# Substitutions in a minibinder against the acetolactate synthase small subunit

The binder covers a surface of the *Paenibacillus* acetolactate synthase small subunit formed by a helix, a neighboring strand and adjoining loops. Hydrophobic side chains lie between helix and strand, bordered by polar groups and exposed backbone. Every structure and binding effect here is a prediction, and none of the binders has been made or assayed.

Target sequence: MKRQTIAVLVNNQPGVLQRVAGLFGRRGFNIDSLTVGESEDPGLSRMIIVTSGDDKVLEQVQKQLNKLIDVVQITDLTAHPLKERM

Starting binder, 92 residues: SYRERVRALLNELSRLFERYVRDQEGYTVDQLARDFIRKIEESEVLDEDSEDVERLEELLEELREAVRDGDESAILNIIFSIFGVLEDILDQ

The predicted pose of the binder on its target:
Amino acid sequence: MKRQTIAVLVNNQPGVLQRVAGLFGRRGFNIDSLTVGESEDPGLSRMIIVTSGDDKVLEQVQKQLNKLIDVVQITDLTAHPLKERM
Amino acid sequence: SYRERVRALLNELSRLFERYVRDQEGYTVDQLARDFIRKIEESEVLDEDSEDVERLEELLEELREAVRDGDESAILNIIFSIFGVLEDILDQ
């Protein structure tokens, strides 16, 4: 088990954050933290999820997230965390 | 109908969740959890006799315990599971 951080870039559509959360819930991921911030594009949001699990489970969730129409990009930040801008 | 109540509930819970994750007006995870409990109980979704509702009732009891314990990580995980159950109901 290890701590993993992923960034999920989404269109700002009603219910998108709930659908991402529900997919994690269905897989039984242990969620350590969640934040949502603005991206450089005001039509997009970046959801940062810190979870504890193994690489195989995270890969399965990424495959499922990519099927959601409003998910634009998924990035594994565990080795290369984003630099925050203020 | 039951499905209409589930859809309305899911939409309400989704709005509360978005308020929390966007850090609006100091809305805390504790307040989110308490509002989840209230909205689910008010929705009459729990009146249905099904395995999905049994699971939802279990999650509500776990949520009450997590609130009593101040276990914020547990609250988030239970909220994610609640979304999963409601979405499963609507996918049937």
């Amino acid at each position: 088990m290890k701590r993993q951080t992923i960034a999920v870039l989404v269109n700002n559509q009603p219910g998108v954050l709930q659908r991402v959360a529900g997919l994690f819930g269905r897989r039984g991921f242990n969620i350590d933290s969640l934040t949502v911030g603005e991206s450089e594009d005001p039509g997009l949001s970046r959801m940062i999820i810190v979870t504890s699990g193994d690489d195989k489970v995270l890969e399965q969730v990424q495959k499922q997230l990519n099927k959601l129409i409003d998910v634009v990009q998924i990035t594994d930040l565990t080795a290369h965390p984003l630099k925050e801008r203020m | 109908s039951y499905r209409e109540r589930v859809r309305a509930l899911l939409n309400e819970l989704s709005r509360l969740f978005e308020r929390y994750v966007r850090d609006q007006e100091g809305y805390t995870v504790d307040q989110l959890a308490r509002d989840f409990i209230r909205k689910i109980e008010e929705s009459e979704v729990l009146d249905e006799d099904s395995e999905d509702v049994e699971r939802l009732e279990e999650l509500l009891e776990e949520l009450r315990e997590a609130v009593r314990d101040g276990d914020e990580s547990a609250i988030l995980n239970i909220i994610f599971s609640i979304f999963g159950v409601l979405e499963d109901i609507l996918d049937q």

The binder meets the target through helix 1 (including L10, F17, V21 and R22) and helix 4 (including N77, F80, F83 and E87). Each variant is built on and compared with the incumbent, the best design so far. Substitutions always refer to the binder.

## 1. S73T+S81T

S73T+S81T leaves predicted affinity about level. In helix 4, S73 hydrogen-bonds to the backbone of target I31, whereas threonine only grazes target I31 and D32. Position 81 brushes target G25 with either side chain. The lost bond seems dispensable, and the starting design remains the incumbent.

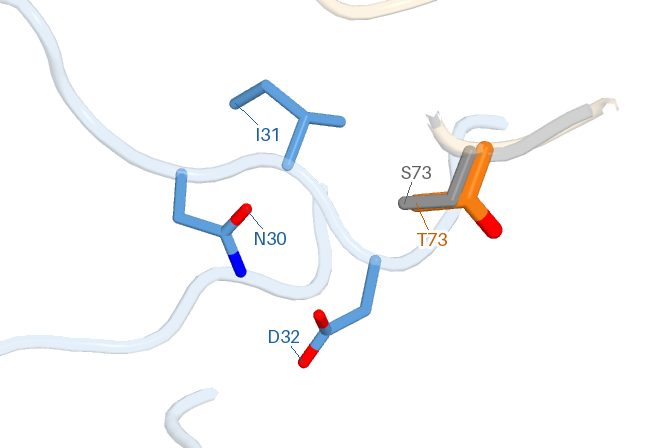
S73T beside target N30, I31 and D32, with the old side chain gray, the new one orange and target residues blue. In every panel, a dashed line is a polar contact in that particular model; some don't hold up in repeat predictions, and the text doesn't count them.

## 2. S73Q+E87N

With S73Q+E87N, the modelled interface is essentially no better or worse. The longer Q73 keeps the bond to the target I31 backbone and adds one to target D32. N87 still bonds to target Q18 but exchanges target R26 for R19. Some packing by binder V21 and F83 disappears, perhaps offsetting the new contacts. Neither substitution is kept.

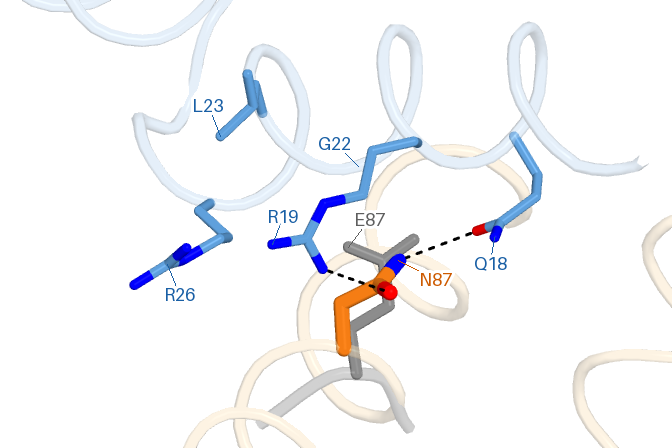
E87N with target Q18, R19, G22 and R26.

## 3. F17Y+N77H

F17Y+N77H brings a large predicted loss. Binder F17, in helix 1, packs against target L17, Q18, A21 and L34, while tyrosine retains only L17 and A21. H77 preserves asparagine's bond to the target I31 backbone but loses target N30. Either the added hydroxyl or the bulkier histidine could be responsible.

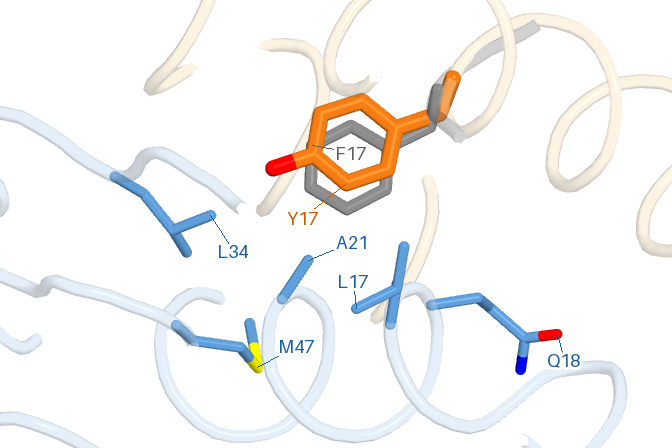
F17Y among target L17, Q18, A21 and L34.

## 4. F17E+F80W

The F17E+F80W variant is far less likely to bind, by the model. No reliable bound arrangement emerges, so the new contacts are unknown. Both phenylalanines occupy the hydrophobic patch, with F80 against target A21, F24, I31 and L34. Burying a carboxylate and fitting a larger ring could each be costly.

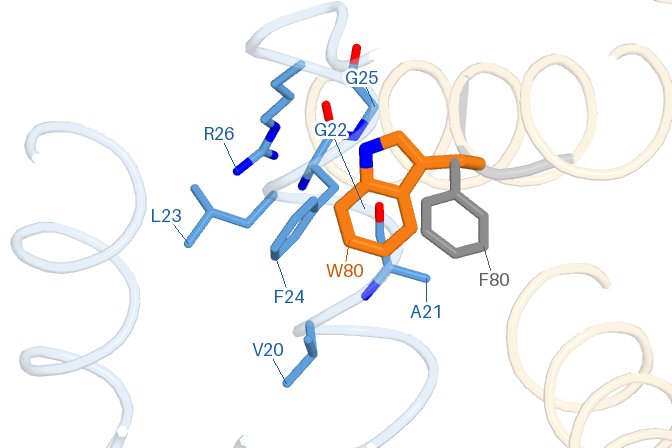
F80W laid onto the incumbent's pose, near target A21, F24 and G25.

## 5. F83H

Predicted affinity is much lower with F83H. Histidine packs against target Q18 and A21 just as phenylalanine does, while binder S73 loses its backbone partner and some packing appears elsewhere. These shifts hardly explain the drop. A polar ring may simply be a poor cover for the methyl group of target A21.

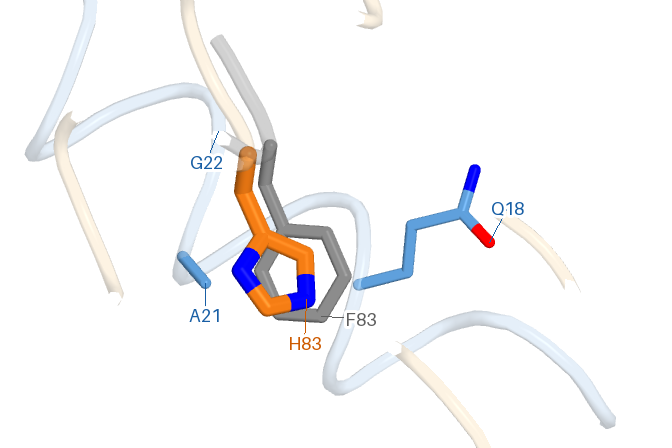
F83H facing target Q18, A21 and G22.

## 6. L10N

L10N makes the modelled interface deteriorate sharply. Leucine's packing on target Q18 gives way to a hydrogen bond, and binder E87 loses its backbone hydrogen bond with target R26. The contacts leave the size of the effect unexplained, although asparagine's low helix propensity may unsettle helix 1.

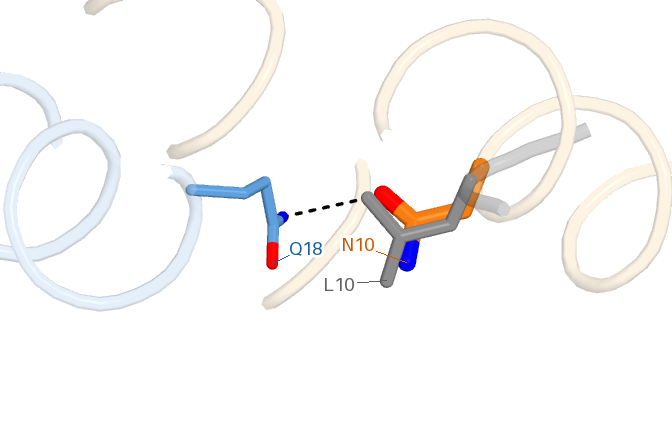
L10N next to target Q18.

## 7. V21E

A large predicted loss follows V21E, and the binder cannot be placed with confidence. Valine at this helix 1 position rests on L34 and V36 of the target strand. Glutamate would press a charge against these nonpolar side chains, probably giving up hydration with little in return.

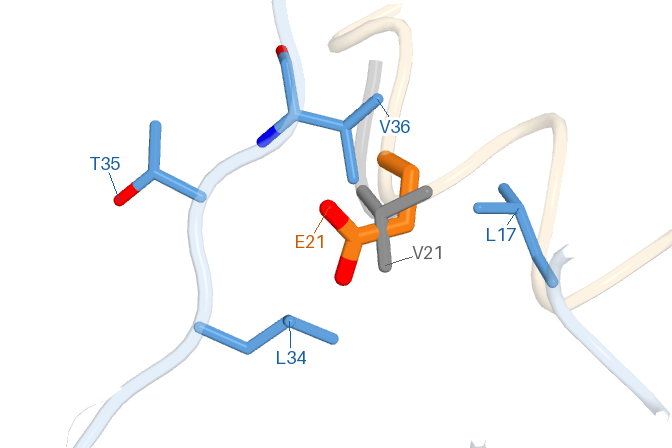
V21E with target L17, L34, T35 and V36.

## 8. R22Q+F83N

R22Q+F83N leaves the binder much less likely to bind, by the model, with no dependable pose. Binder R22 lies along target V36 and hydrogen-bonds to target N12 and S45, which the shorter glutamine may not reach. N83 removes the ring that covers target Q18 and A21. The two effects cannot be separated.

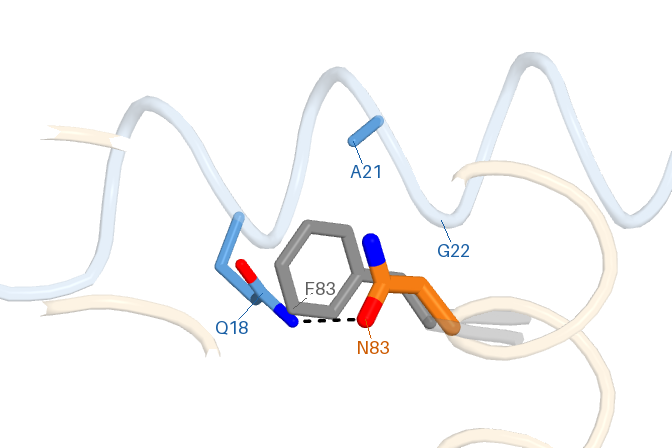
F83N near target Q18, A21 and G22.

## 9. F17Y

On its own, F17Y gives plainly lower predicted affinity. Tyrosine keeps target L17 but loses target Q18, A21 and L34, suggesting that this hydrophobic site accommodates a hydroxyl poorly. The larger loss in variant 3 implies that N77H adds a cost, at least alongside tyrosine.

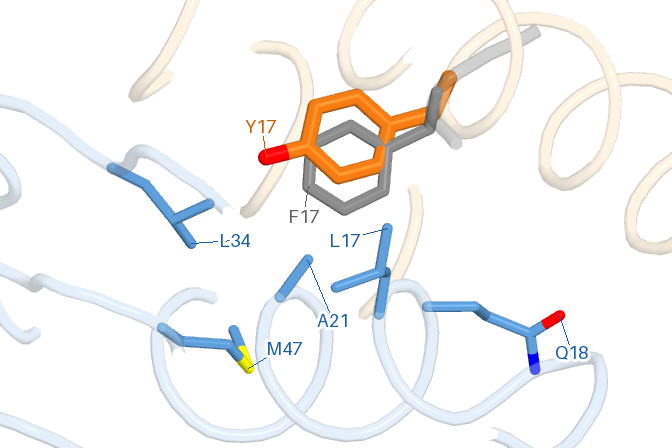
F17Y with target L17, Q18, A21 and L34.

## 10. G84A

The modelled interface improves with G84A. Glycine in helix 4 makes only glancing contact with target G22 and R26, whereas alanine packs on target G25 and R26. The methyl group probably fills a shallow space and steadies the binder helix. Binder V21 also gains a backbone-to-backbone hydrogen bond with target V36, though F17 loses target L34 and R22 loses target N12. This variant becomes the incumbent.

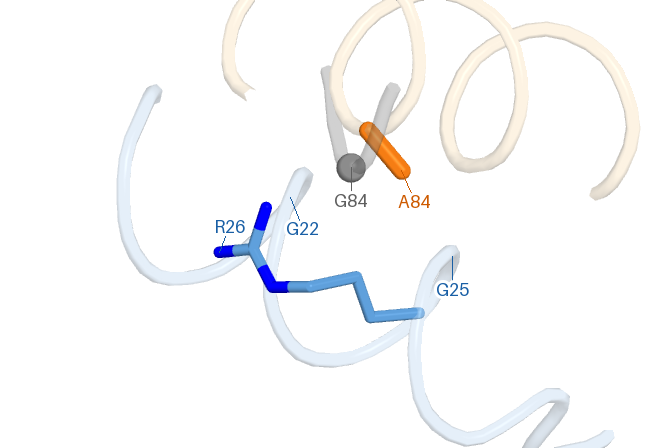
G84A against target G22, G25 and R26.

## 11. S73T+F80A

S73T+F80A yields a predicted gain. Position 73 makes scant contact before or after. A80 keeps target A21 but gives up phenylalanine's packing on target F24, I31 and L34. Meanwhile, binder F17 regains target L34 and N77 packs on target I31, so removing the ring may let its neighbors settle closer. Neither substitution is tested alone, and both join G84A in the new incumbent.

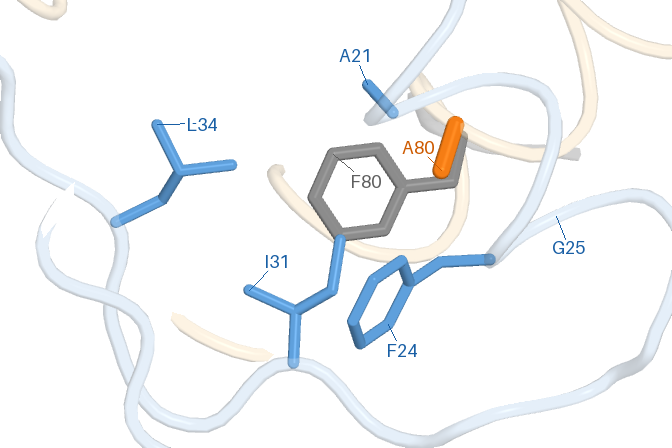
F80A with target A21, F24, I31 and L34.

## 12. A80W

With A80W, predicted affinity is far lower. Tryptophan adds target I31 and L34 to alanine's contact with target A21, yet binder R22 no longer packs on target V36. The large ring may prop the two surfaces apart. More packing at one position need not improve the overall fit.

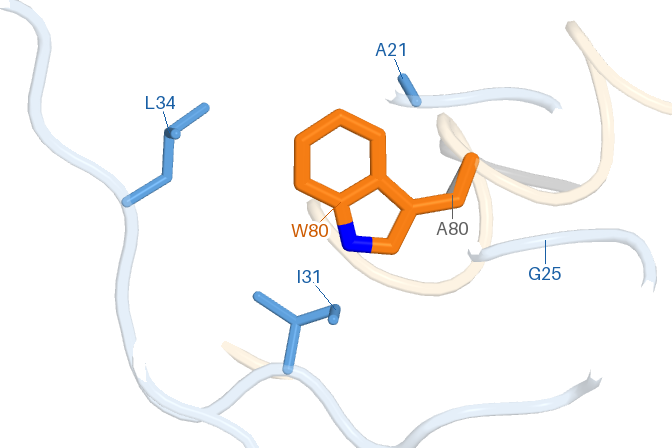
A80W facing target A21, G25, I31 and L34.

## 13. A84D

A84D produces no clear predicted gain or loss. Aspartate maintains the packing on target G25 and R26 and adds a salt bridge to R26, while binder A80 loses target A21. The ion pair may only repay that loss and the cost of desolvation. Alanine stays.

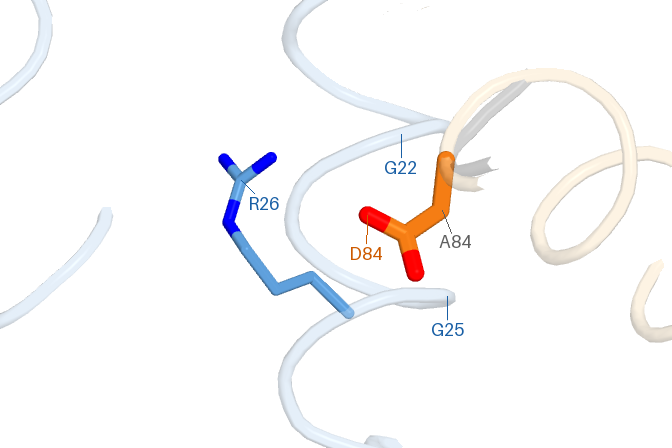
A84D beside target G22, G25 and R26.

## 14. E18L+D88F

The modelled interface deteriorates under E18L+D88F. Binder L18 packs on target L17, as glutamate already does. F88 gives up aspartate's salt bridge to target R26 and finds no lasting partner, and binder R22 loses target V36. The added hydrophobic surface appears to offer little, but the loss cannot be assigned to either substitution.

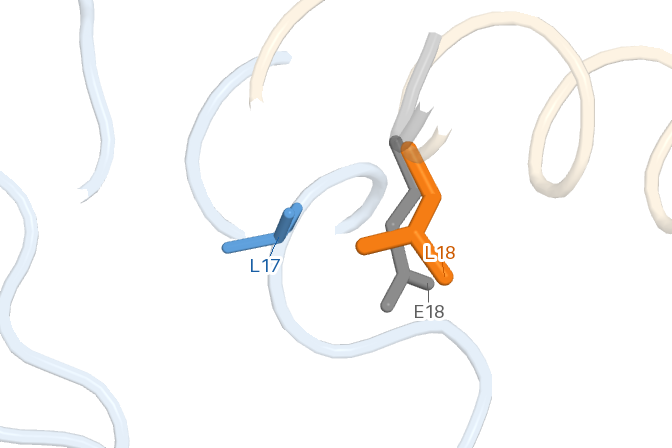
E18L next to target L17.

## 15. V21A

Predicted affinity holds roughly steady with V21A. Alanine loses the packing on target L34 and V36 but preserves the backbone hydrogen bond to V36. Together with variant 7, this suggests that the site tolerates a smaller nonpolar group far better than a longer, charged one. Valine is retained.

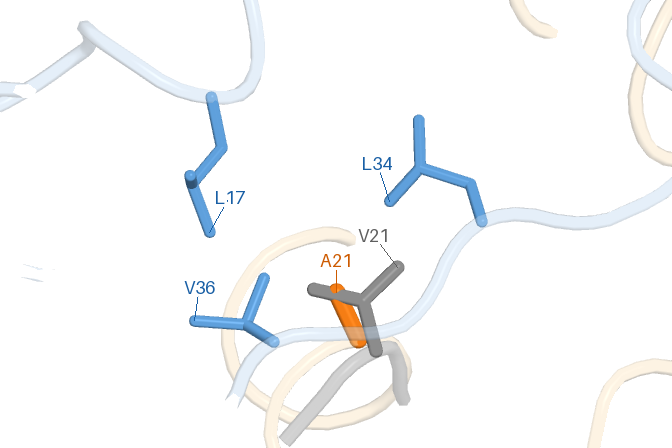
V21A with target L17, L34 and V36.

## 16. L10E

L10E is about as likely to bind as the incumbent, by the model. Glutamate packs on target Q18 as leucine does, although binder F83 loses target A21. Both residues favor helices and can offer aliphatic carbons for packing, which may distinguish them from the asparagine tried on the starting design. Leucine stays.

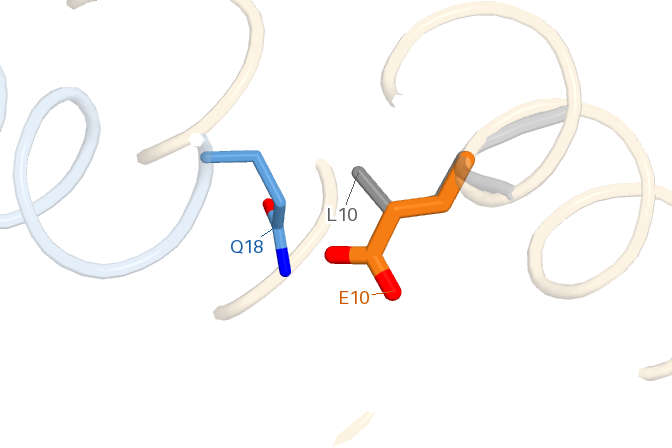
L10E alongside target Q18.

## 17. D88T

For D88T, the modelled interface is neither clearly improved nor weakened. Threonine forms no persistent target contact, so the salt bridge to target R26 disappears. That pairing seems optional, which makes its removal an unlikely sole cause of the loss in variant 14. The incumbent is unchanged.

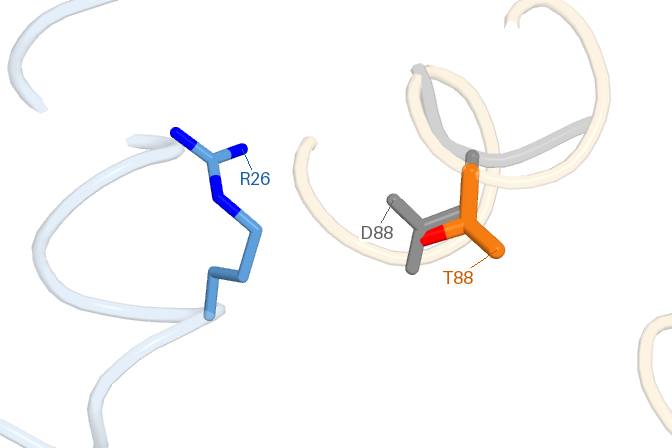
D88T near target R26.

## 18. N77W

N77W causes a large predicted loss. Asparagine packs on target I31 and hydrogen-bonds to its backbone, whereas tryptophan holds no stable contact with the target. This loop edge appears to suit a compact amide that can pair with exposed backbone.

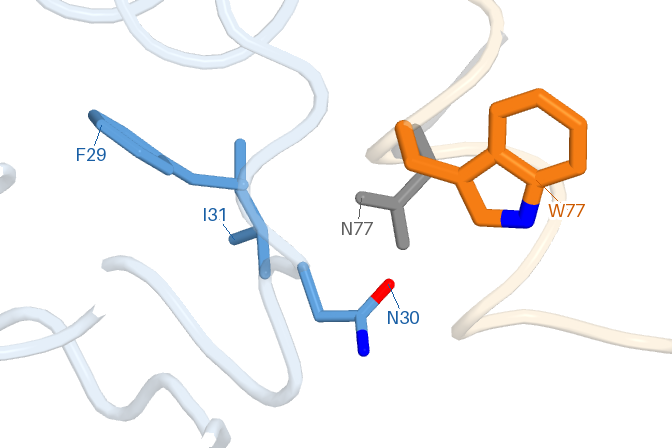
N77W beside target F29, N30 and I31.

## 19. S14Y+A84T

Predicted affinity is much lower for S14Y+A84T. In helix 1, Y14 keeps serine's packing on target Q18 and adds a backbone hydrogen bond. T84 bonds to the backbone of target G22 and R26 but loses alanine's packing on G25. Binder L10, F17 and A80 lose target Q18, L17 and A21, respectively. One or both larger side chains may displace the helices, trading packing for hydrogen bonds.

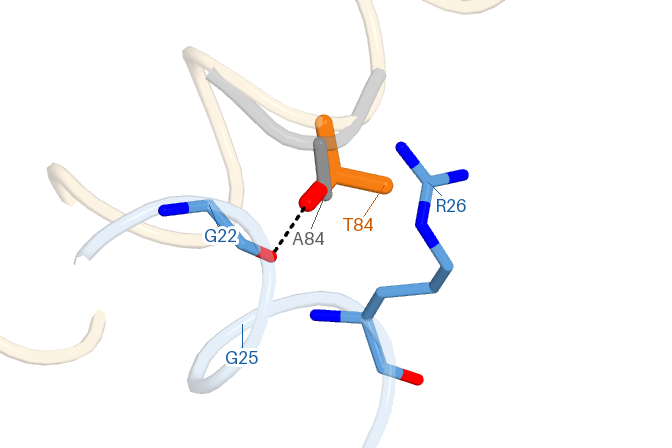
A84T with target G22, G25 and R26.

## The best design

Variant 11, carrying S73T+F80A+G84A, is the best design overall. Its interface is modelled with confidence, and its predicted affinity is higher than that of the starting binder.

Final sequence: SYRERVRALLNELSRLFERYVRDQEGYTVDQLARDFIRKIEESEVLDEDSEDVERLEELLEELREAVRDGDETAILNIIASIFAVLEDILDQ

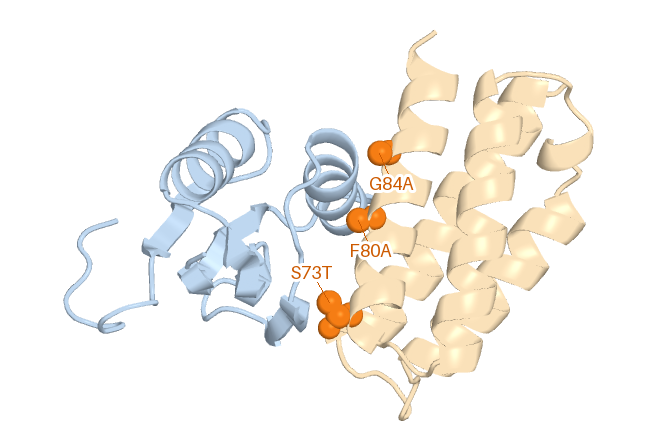
The final complex, with the target pale blue, the binder pale orange and side chains that differ from the start as orange spheres.

## What the target wants from a binder

The predictions favor nonpolar cover over target L17, A21, L34 and V36. This comes from phenylalanine at binder positions 17 and 83 and valine or alanine at 21. Binder position 77 suits asparagine, which bonds to the target I31 backbone. Binder R22 contacts target V36 and S45, though its contribution is never isolated.

Where helix 4 meets the target helix, the predictions favor small side chains: alanine or aspartate at 84, and alanine at 80, the latter tested together with T73. Around the rim, binder position 10 accepts leucine or glutamate, and the polar contacts of 73, 87 and 88 appear replaceable.

The substitutions to avoid, by the model, are tyrosine at 17, histidine at 83, glutamate at 21, asparagine at 10 and tryptophan at 77 or 80. Extra hydrogen bonds and salt bridges bring no predicted benefit here when they come at the expense of close packing.